# Side chain choices for a minibinder against a DNA ligase 4 BRCT domain

A phenylalanine sits on a helix of our target, with leucines, a tryptophan and several arginines nearby. The target is a BRCT domain of DNA ligase 4 from Coccidioides immitis, and the binder is a 78-residue miniprotein that meets this site with two helices and a loop. Nothing here has been assayed: all structures and effects on binding are computed predictions.

Target sequence: LRGWLFKNQVLHFVKRRSDSMLSLPLRLASNLARFAGASVANELEDKSITHVVIDTDSQPADVSALRSAISKRVAAGRRIPHLVTIAWIQDSWKAESLLDEERFAP

Starting binder: SKKKYKVGAAGDDREYTEDELPKLMIKEVMTKIADGVVDAYKYFRENIASKLPPGVSRAITAIFFALFGFYLYVLDVL

Modelled complex:
Amino acid sequence: LRGWLFKNQVLHFVKRRSDSMLSLPLRLASNLARFAGASVANELEDKSITHVVIDTDSQPADVSALRSAISKRVAAGRRIPHLVTIAWIQDSWKAESLLDEERFAP
Amino acid sequence: SKKKYKVGAAGDDREYTEDELPKLMIKEVMTKIADGVVDAYKYFRENIASKLPPGVSRAITAIFFALFGFYLYVLDVL
């Protein structure tokens, strides 16, 4: 069922700055994912995160910094979340199935 | 006179033209409304649906899907 597509997924949506609101594309993706059963984590440090979601137009430097922060979770013995663009959410919704995250890596 | 609009939202440094601003404002309002619809659907699914006859529960679920589908459609055409 589409209403449960993301049932076991805990998503973190990345702001451009720590004091900013999510971009409109990210807010749309968040609403879509939540409607389809996802949970949202507000902090990157949340241990339960399964996916970190960025906007498609994120800058390479920001992506590189984010990969470094995620890699530190491995060094601390924590679970490695997938890094994906919003397209993973949109295309999985259209396909009615969770698509391979590697196809949507920035 | 030229009009420059800087929205107070952090993370967007672009200036918006008069043509772009109304569509962006509509999308922002629709998205806030949709956030409330999503909250209502989750509350219904988790707390109410099991207490109703299955046919009634499915009908209400279909209404939420129609509302959310309309939201997605409107955003796609804007």
């Amino acid at each position: 069922l589409r209403g449960w597509l993301f049932k076991n997924q805990v998503l973190h949506f990345v702001k451009r700055r720590s004091d900013s609101m999510l971009s409109l594309p990210l807010r749309l993706a968040s609403n879509l994912a939540r409607f389809a059963g996802a949970s949202v984590a507000n902090e990157l440090e949340d241990k339960s995160i399964t996916h970190v979601v960025i906007d498609t137009d994120s800058q390479p430097a920001d992506v590189s910094a984010l990969r470094s922060a995620i890699s530190k979770r491995v060094a601390a013995g924590r679970r490695i979340p997938h890094l994906v663009t919003i397209a993973w959410i949109q295309d999985s919704w259209k396909a009615e199935s969770l698509l391979d995250e590697e196809r949507f890596a920035p | 006179s030229k009009k420059k609009y800087k929205v107070g939202a952090a993370g967007d440094d672009r200036e918006y033209t008069e043509d772009e601003l109304p569509k962006l404002m509509i999308k922002e309002v629709m998205t806030k409304i949709a956030d409330g619809v999503v909250d209502a659907y989750k509350y219904f699914r988790e707390n109410i649906a099991s207490k109703l006859p299955p046919g009634v529960s499915r009908a209400i679920t279909a209404i939420f899907f129609a509302l959310f589908g309309f939201y997605l459609y409107v955003l796609d055409v804007l």

That phenylalanine is target F35, surrounded at the start by V38 and Y41 from the binder's first helix and F65 and F68 from its second. Each round makes one or more replacements in the best design so far and is judged against it.

1. Does L72A improve binding to the target? No, predicted binding is far worse. L72, in the binder's second helix, rests against target W93, and with alanine there the model cannot place the binder reliably. A methyl group is probably too short to reach the tryptophan, so leucine stays.

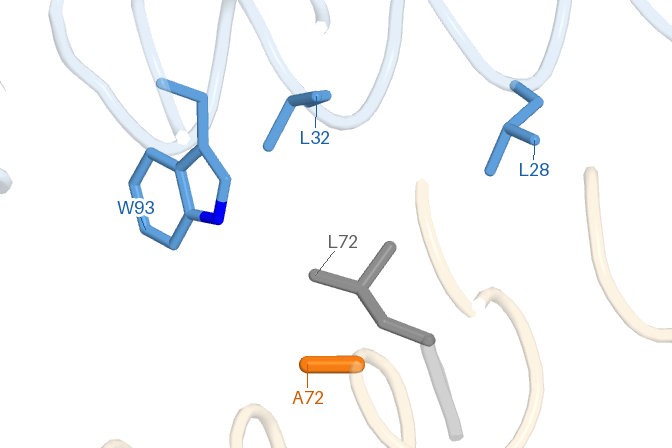
L72A laid onto the earlier design's pose, with the old side chain gray, the new one orange and target L28, L32 and W93 blue. In every panel, a dashed line is a polar contact in that particular model; the description keeps to bonds found in a majority of the models.

2. Would dropping V38L from the panel mean missing a better binder? No, drop it; modelled binding declines sharply. Binder V38, in the first helix, fits against target N31, R34 and F35, whereas the leucine variant finds no convincing fit. Leucine is also hydrophobic, so its extra length or different branching is the likely problem.

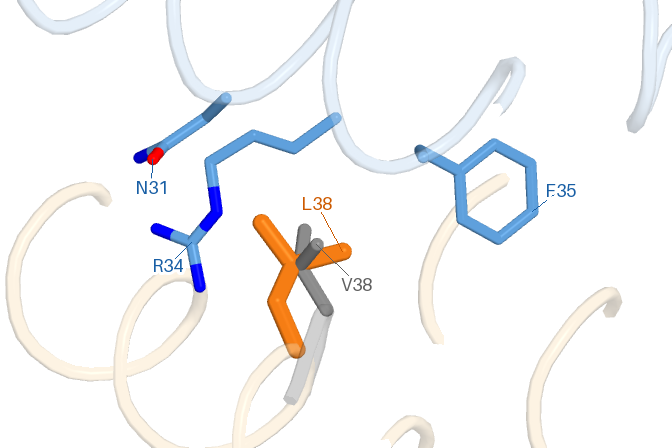
V38L beside target N31, R34 and F35.

3. Could D35E weaken the interaction? Unlikely; it is predicted to strengthen it. In the first helix, D35 forms a salt bridge with target R34, while the longer glutamate pairs with target R27 instead. Binder Y71 also gains a hydrogen bond to target N31. Since binder D39 already serves R34, the switch may spread the negative charges more usefully. D35E is carried forward.

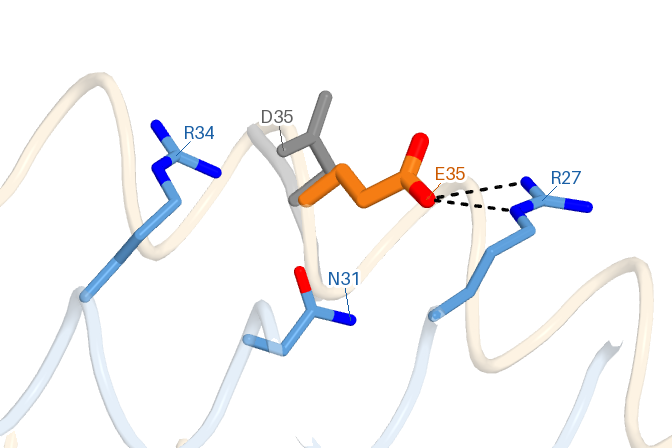
D35E with target R27, N31 and R34.

4. Is D39Y+F68D positive, negative or null for affinity? Strongly negative, by prediction. Binder D39 pairs with target R34, and binder F68 lies against target N31, L32 and F35; the variant has no dependable placement and is set aside. Pushing a charge into a hydrophobic patch is a plausible cause, though the two replacements are not separated here.

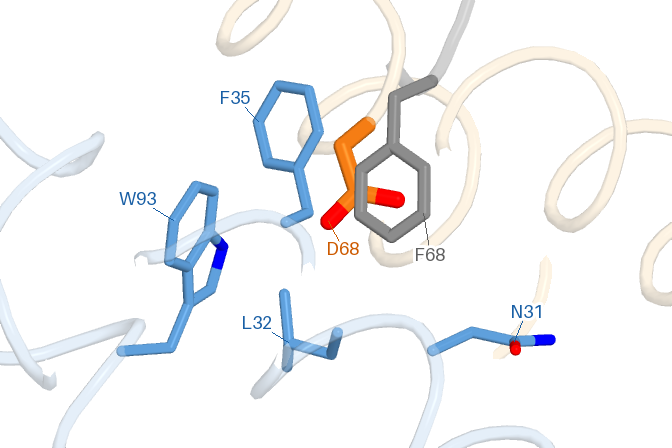
F68D among target N31, L32, F35 and W93.

5. Does D39N+F64Y improve binding? No, it is computed to be roughly neutral and is not kept. Asparagine turns the salt bridge with target R34 into a hydrogen bond, suggesting that a neutral polar partner suffices. Position 64, in the second helix, only grazes target F35 with either ring.

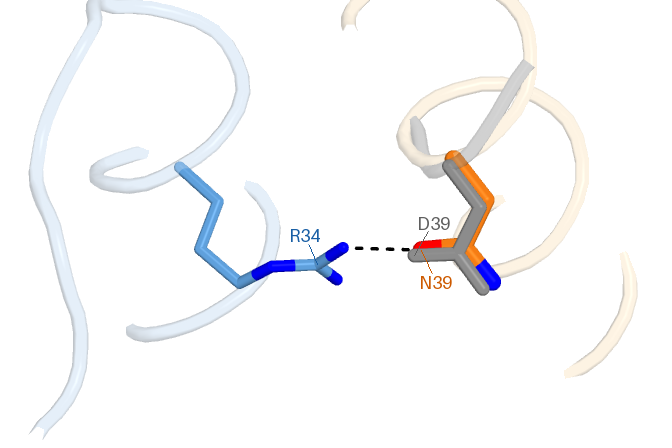
D39N next to target R34.

6. Would passing over K42Q cost us a better binder? No, it is expected to bind about the same. Binder K42, in the first helix, lies against target R34, and glutamine keeps that contact while hydrogen bonding to the arginine's side chain and backbone. Removing a like charge and adding bonds looks attractive, so the contacts do not explain the flat result. Lysine stays.

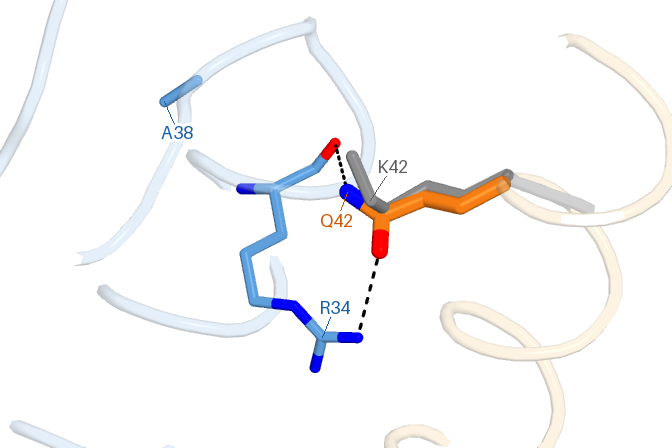
K42Q with target R34 and A38.

7. Could F65S+F68H weaken the interaction? Yes, the predicted loss is large. Binder F65 contacts target R2 and F35, but serine hardly reaches F35. Histidine at 68 keeps target L32 and F35 but loses N31, and binder T31 and Y71 lose their hydrogen bonds to N31 too, although T31 gains target L28. Thinner hydrophobic cover around F35 may be responsible. Both phenylalanines stay.

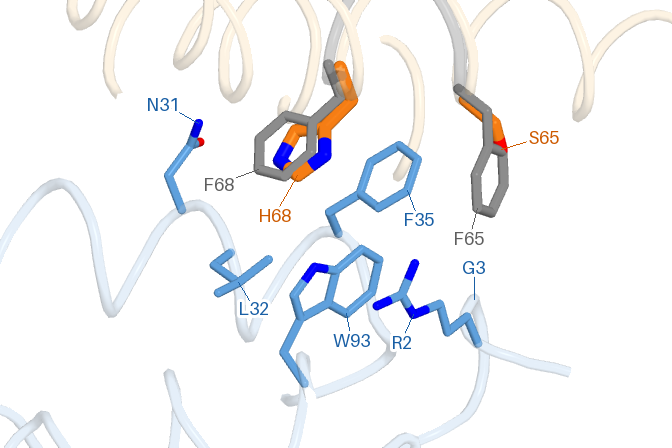
F65S+F68H with target R2, G3, N31, L32, F35 and W93.

8. How does G11Y+D12A rate for affinity: positive, negative or null? Null, the model suggests. In the binder's loop, G11 skims target R17 and S20, while tyrosine settles against target L24. Position 12 has no lasting contact before or after. The new packing brings no evident benefit, and the pair is left out.

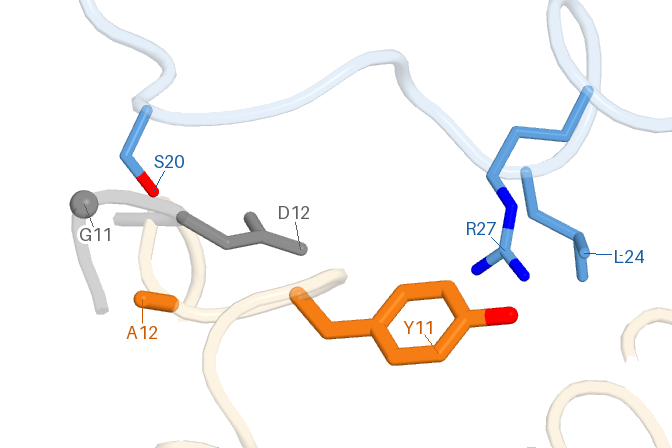
G11Y+D12A near target S20, L24 and R27, with the old binder laid onto the new pose.

9. Does R14P improve binding? No, the prediction is roughly neutral. This loop arginine only brushes target R16, P25 and D55, and proline makes no persistent contact. There seems to be little to lose here, and arginine remains.

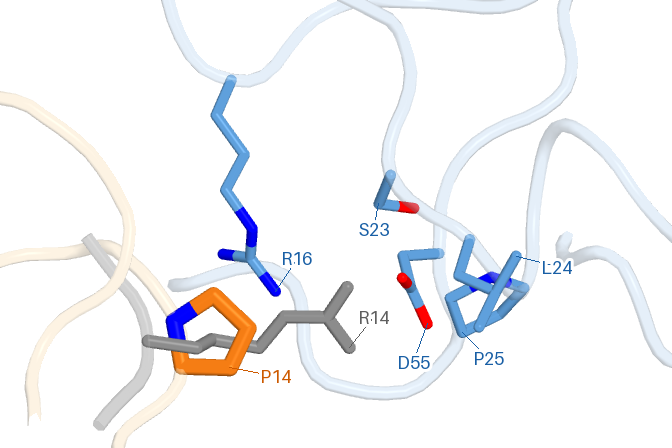
R14P with target R16, S23, L24, P25 and D55.

10. Would dropping A10D+F65H mean missing a better binder? No, modelled binding is about the same, so it goes. Loop residue 10 trades faint contacts with target S20 and M21 for a salt bridge to target R17. Histidine at 65 keeps target F35 but loses R2. Each replacement could be harmless, or a gain could be masking a loss.

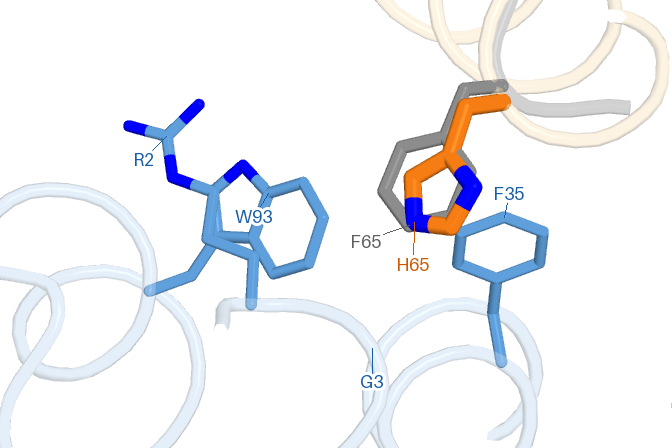
F65H beside target R2, G3, F35 and W93.

11. Could Y71Q weaken the interaction? Yes, it is predicted to. Binder Y71, in the second helix, leans on target L28 and hydrogen bonds to target N31, and glutamine holds neither contact. N31 also loses its contacts with binder T31 and F68. A flexible amide apparently cannot supply the ring's reach and packing surface, so tyrosine stays.

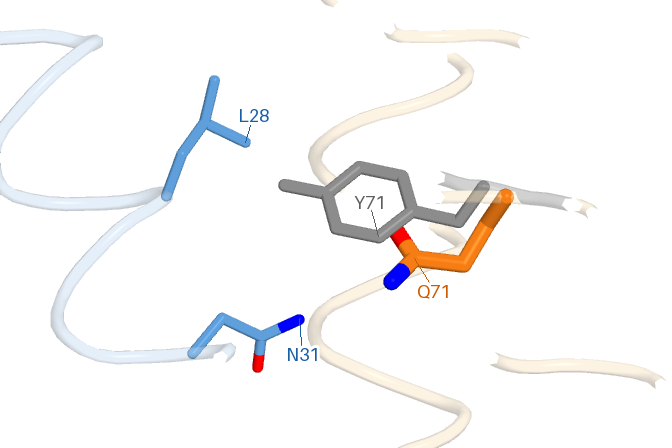
Y71Q with target L28 and N31.

12. Is E28F positive, negative or null for affinity? Most likely null, by prediction. In the first helix, E28 gives up a salt bridge with target R27 as the phenylalanine packs against target L24, and binder T31 loses touch with R27. Hydrophobic contact may roughly repay the lost charge pair. The replacement is not kept.

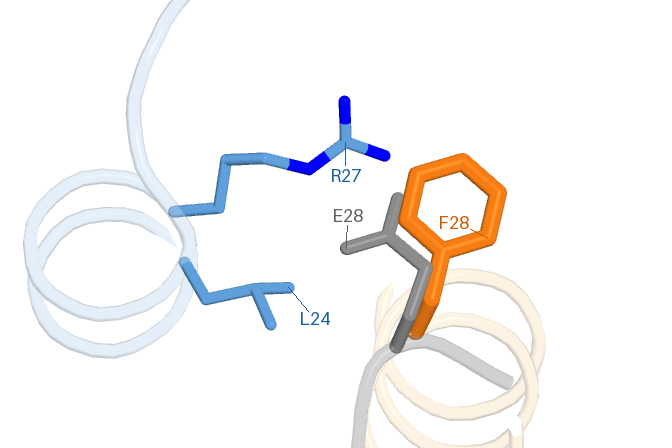
E28F beside target L24 and R27.

13. Does G8E improve binding? Yes, predicted binding is better. The loop glycine has no stable target contact, and glutamate only grazes target M21, but binder A10 gains a backbone-to-backbone hydrogen bond with target L24. The benefit may be indirect, with a less flexible residue favoring a loop shape that fits. G8E joins D35E in the best design so far.

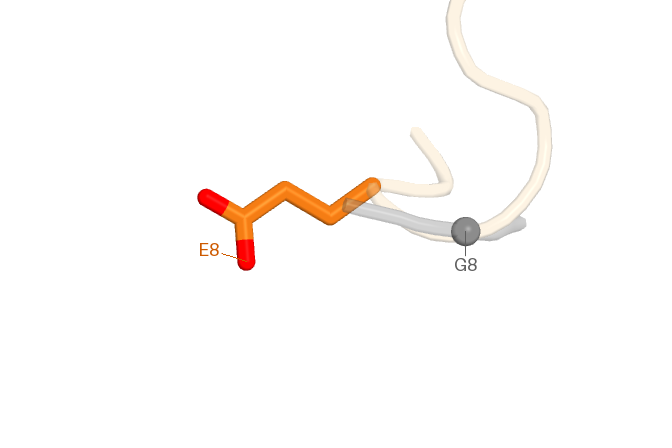
G8E, with no target residue close enough to be drawn.

14. Would leaving out D13E+V38E cost us a better binder? No, leave it out; computed binding falls steeply. Loop residue D13 pairs with target R17, and binder V38 nestles against target N31, R34 and F35. With both replaced, no reliable complex emerges. Given round 2, a longer, charged side chain at 38 is the likelier culprit, although D13E is not tested alone.

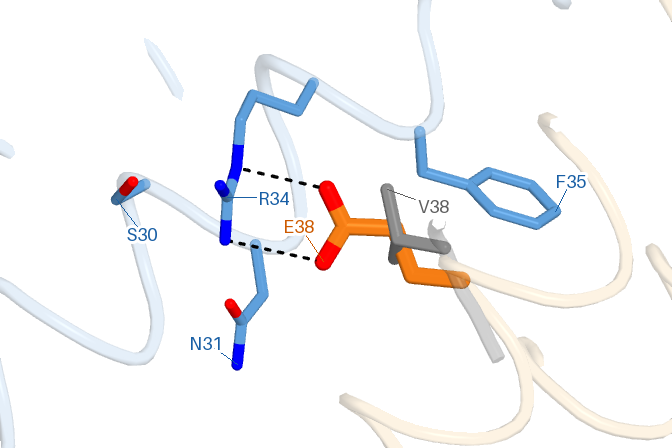
V38E among target S30, N31, R34 and F35.

15. Could T31S+F65M weaken the interaction? Unlikely; it is expected to stay similar. Serine, in the first helix, keeps the backbone hydrogen bond to target N31 but loses threonine's packing against target R27, while methionine still covers target F35. Binder A9 gains a backbone hydrogen bond to R27, and binder E35, F68 and Y71 lose contacts with target R27, N31 and L28, respectively. These shifts seem to balance, and neither replacement is kept.

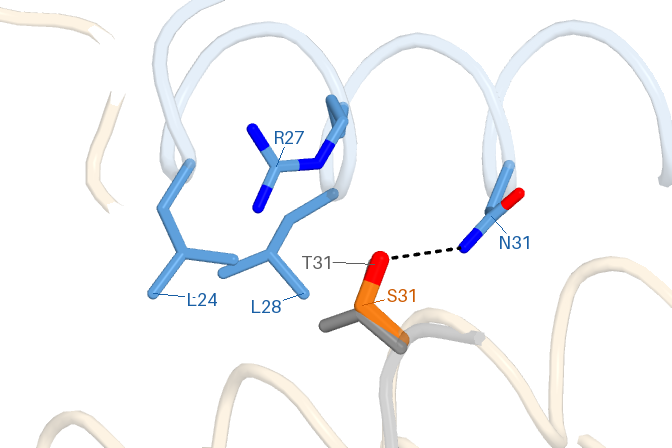
T31S with target L24, R27, L28 and N31.

16. How does T31E rate for affinity: positive, negative or null? Null, according to the model. Glutamate keeps threonine's contacts and adds packing against target L24 and L28, a salt bridge to R27 and another hydrogen bond to N31. Binder A9, K27 and F65 also gain contacts, but E35, F68 and Y71 suffer the same losses as in round 15. The glutamate may largely take over its neighbors' work, so the best design so far is unchanged.

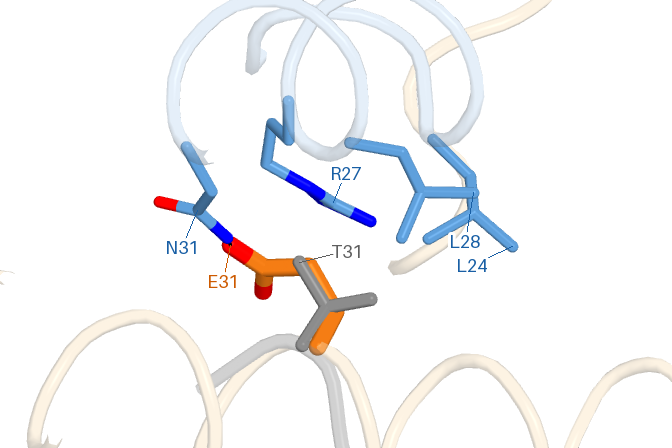
T31E with target L24, R27, L28 and N31.

17. Does E28L improve binding? No, it is roughly neutral in the prediction. Binder E28 now lies against target L24 and pairs with target R27, whereas leucine only skims both. Binder K27 picks up contact with L24, perhaps compensating. The variant is not adopted.

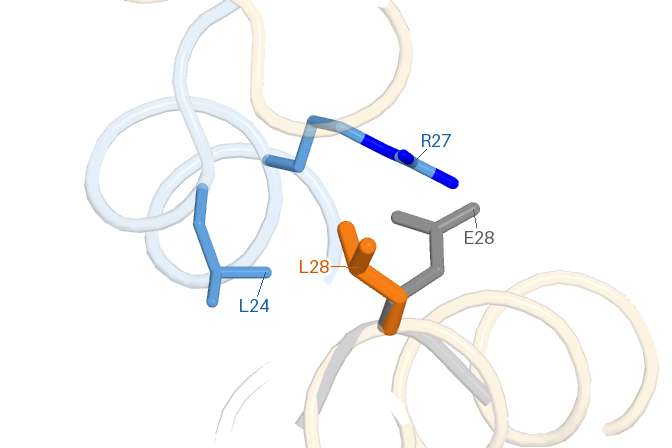
E28L beside target L24 and R27.

18. Would dropping E28L+T31E mean missing a better binder? Yes, keep it; it is predicted to bind better. Binder E31 makes the same contacts as in round 16, with the same losses nearby, and binder A9 and K27 again gain target R27 and L24. Leucine at 28 gives up the salt bridge but this time packs against L24. Neither replacement helps alone, so perhaps E31 serves R27 best when no glutamate at 28 competes with it.

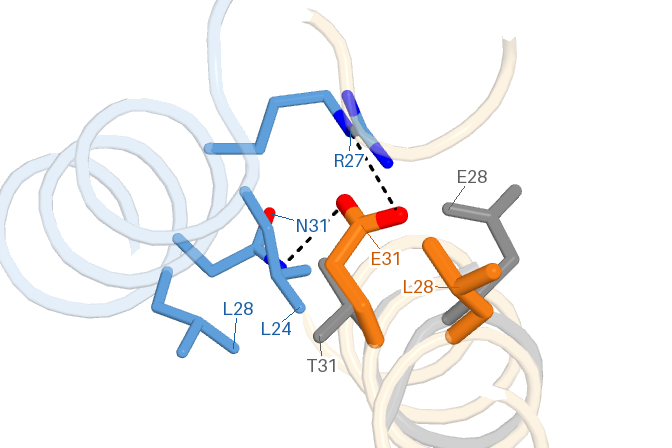
E28L+T31E with target L24, R27, L28 and N31.

The best design overall is G8E+E28L+T31E+D35E, which ranks far above the start in predicted binding and has a confidently modelled interface.

Final binder: SKKKYKVEAAGDDREYTEDELPKLMIKLVMEKIAEGVVDAYKYFRENIASKLPPGVSRAITAIFFALFGFYLYVLDVL

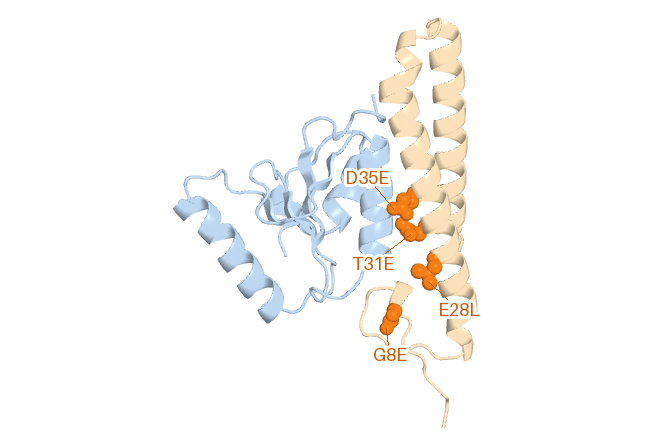
The whole final complex, with the target pale blue, the binder pale orange and side chains that differ from the start as orange spheres.

What does this target want? The predictions favor a closely fitted hydrophobic center: binder V38, Y41, F65 and F68 around target F35, binder L72 against target W93, and binder L75 against target L28. Valine beats leucine at 38, leucine beats alanine at 72, and tyrosine beats glutamine at 71. Position 65 appears to tolerate histidine or methionine, while both variants with a polar residue at 68 fare badly, though all of these come with a second replacement.

Around that center, the favored design pairs binder D13, E31 and D39 with target R17, R27 and R34, respectively. It prefers glutamate to aspartate at 35, glutamate to glycine at 8, and leucine at 28 when 31 is glutamate. The predictions argue against shrinking, crowding or charging the hydrophobic center, and against assuming that an extra hydrogen bond or salt bridge at the edge will help by itself.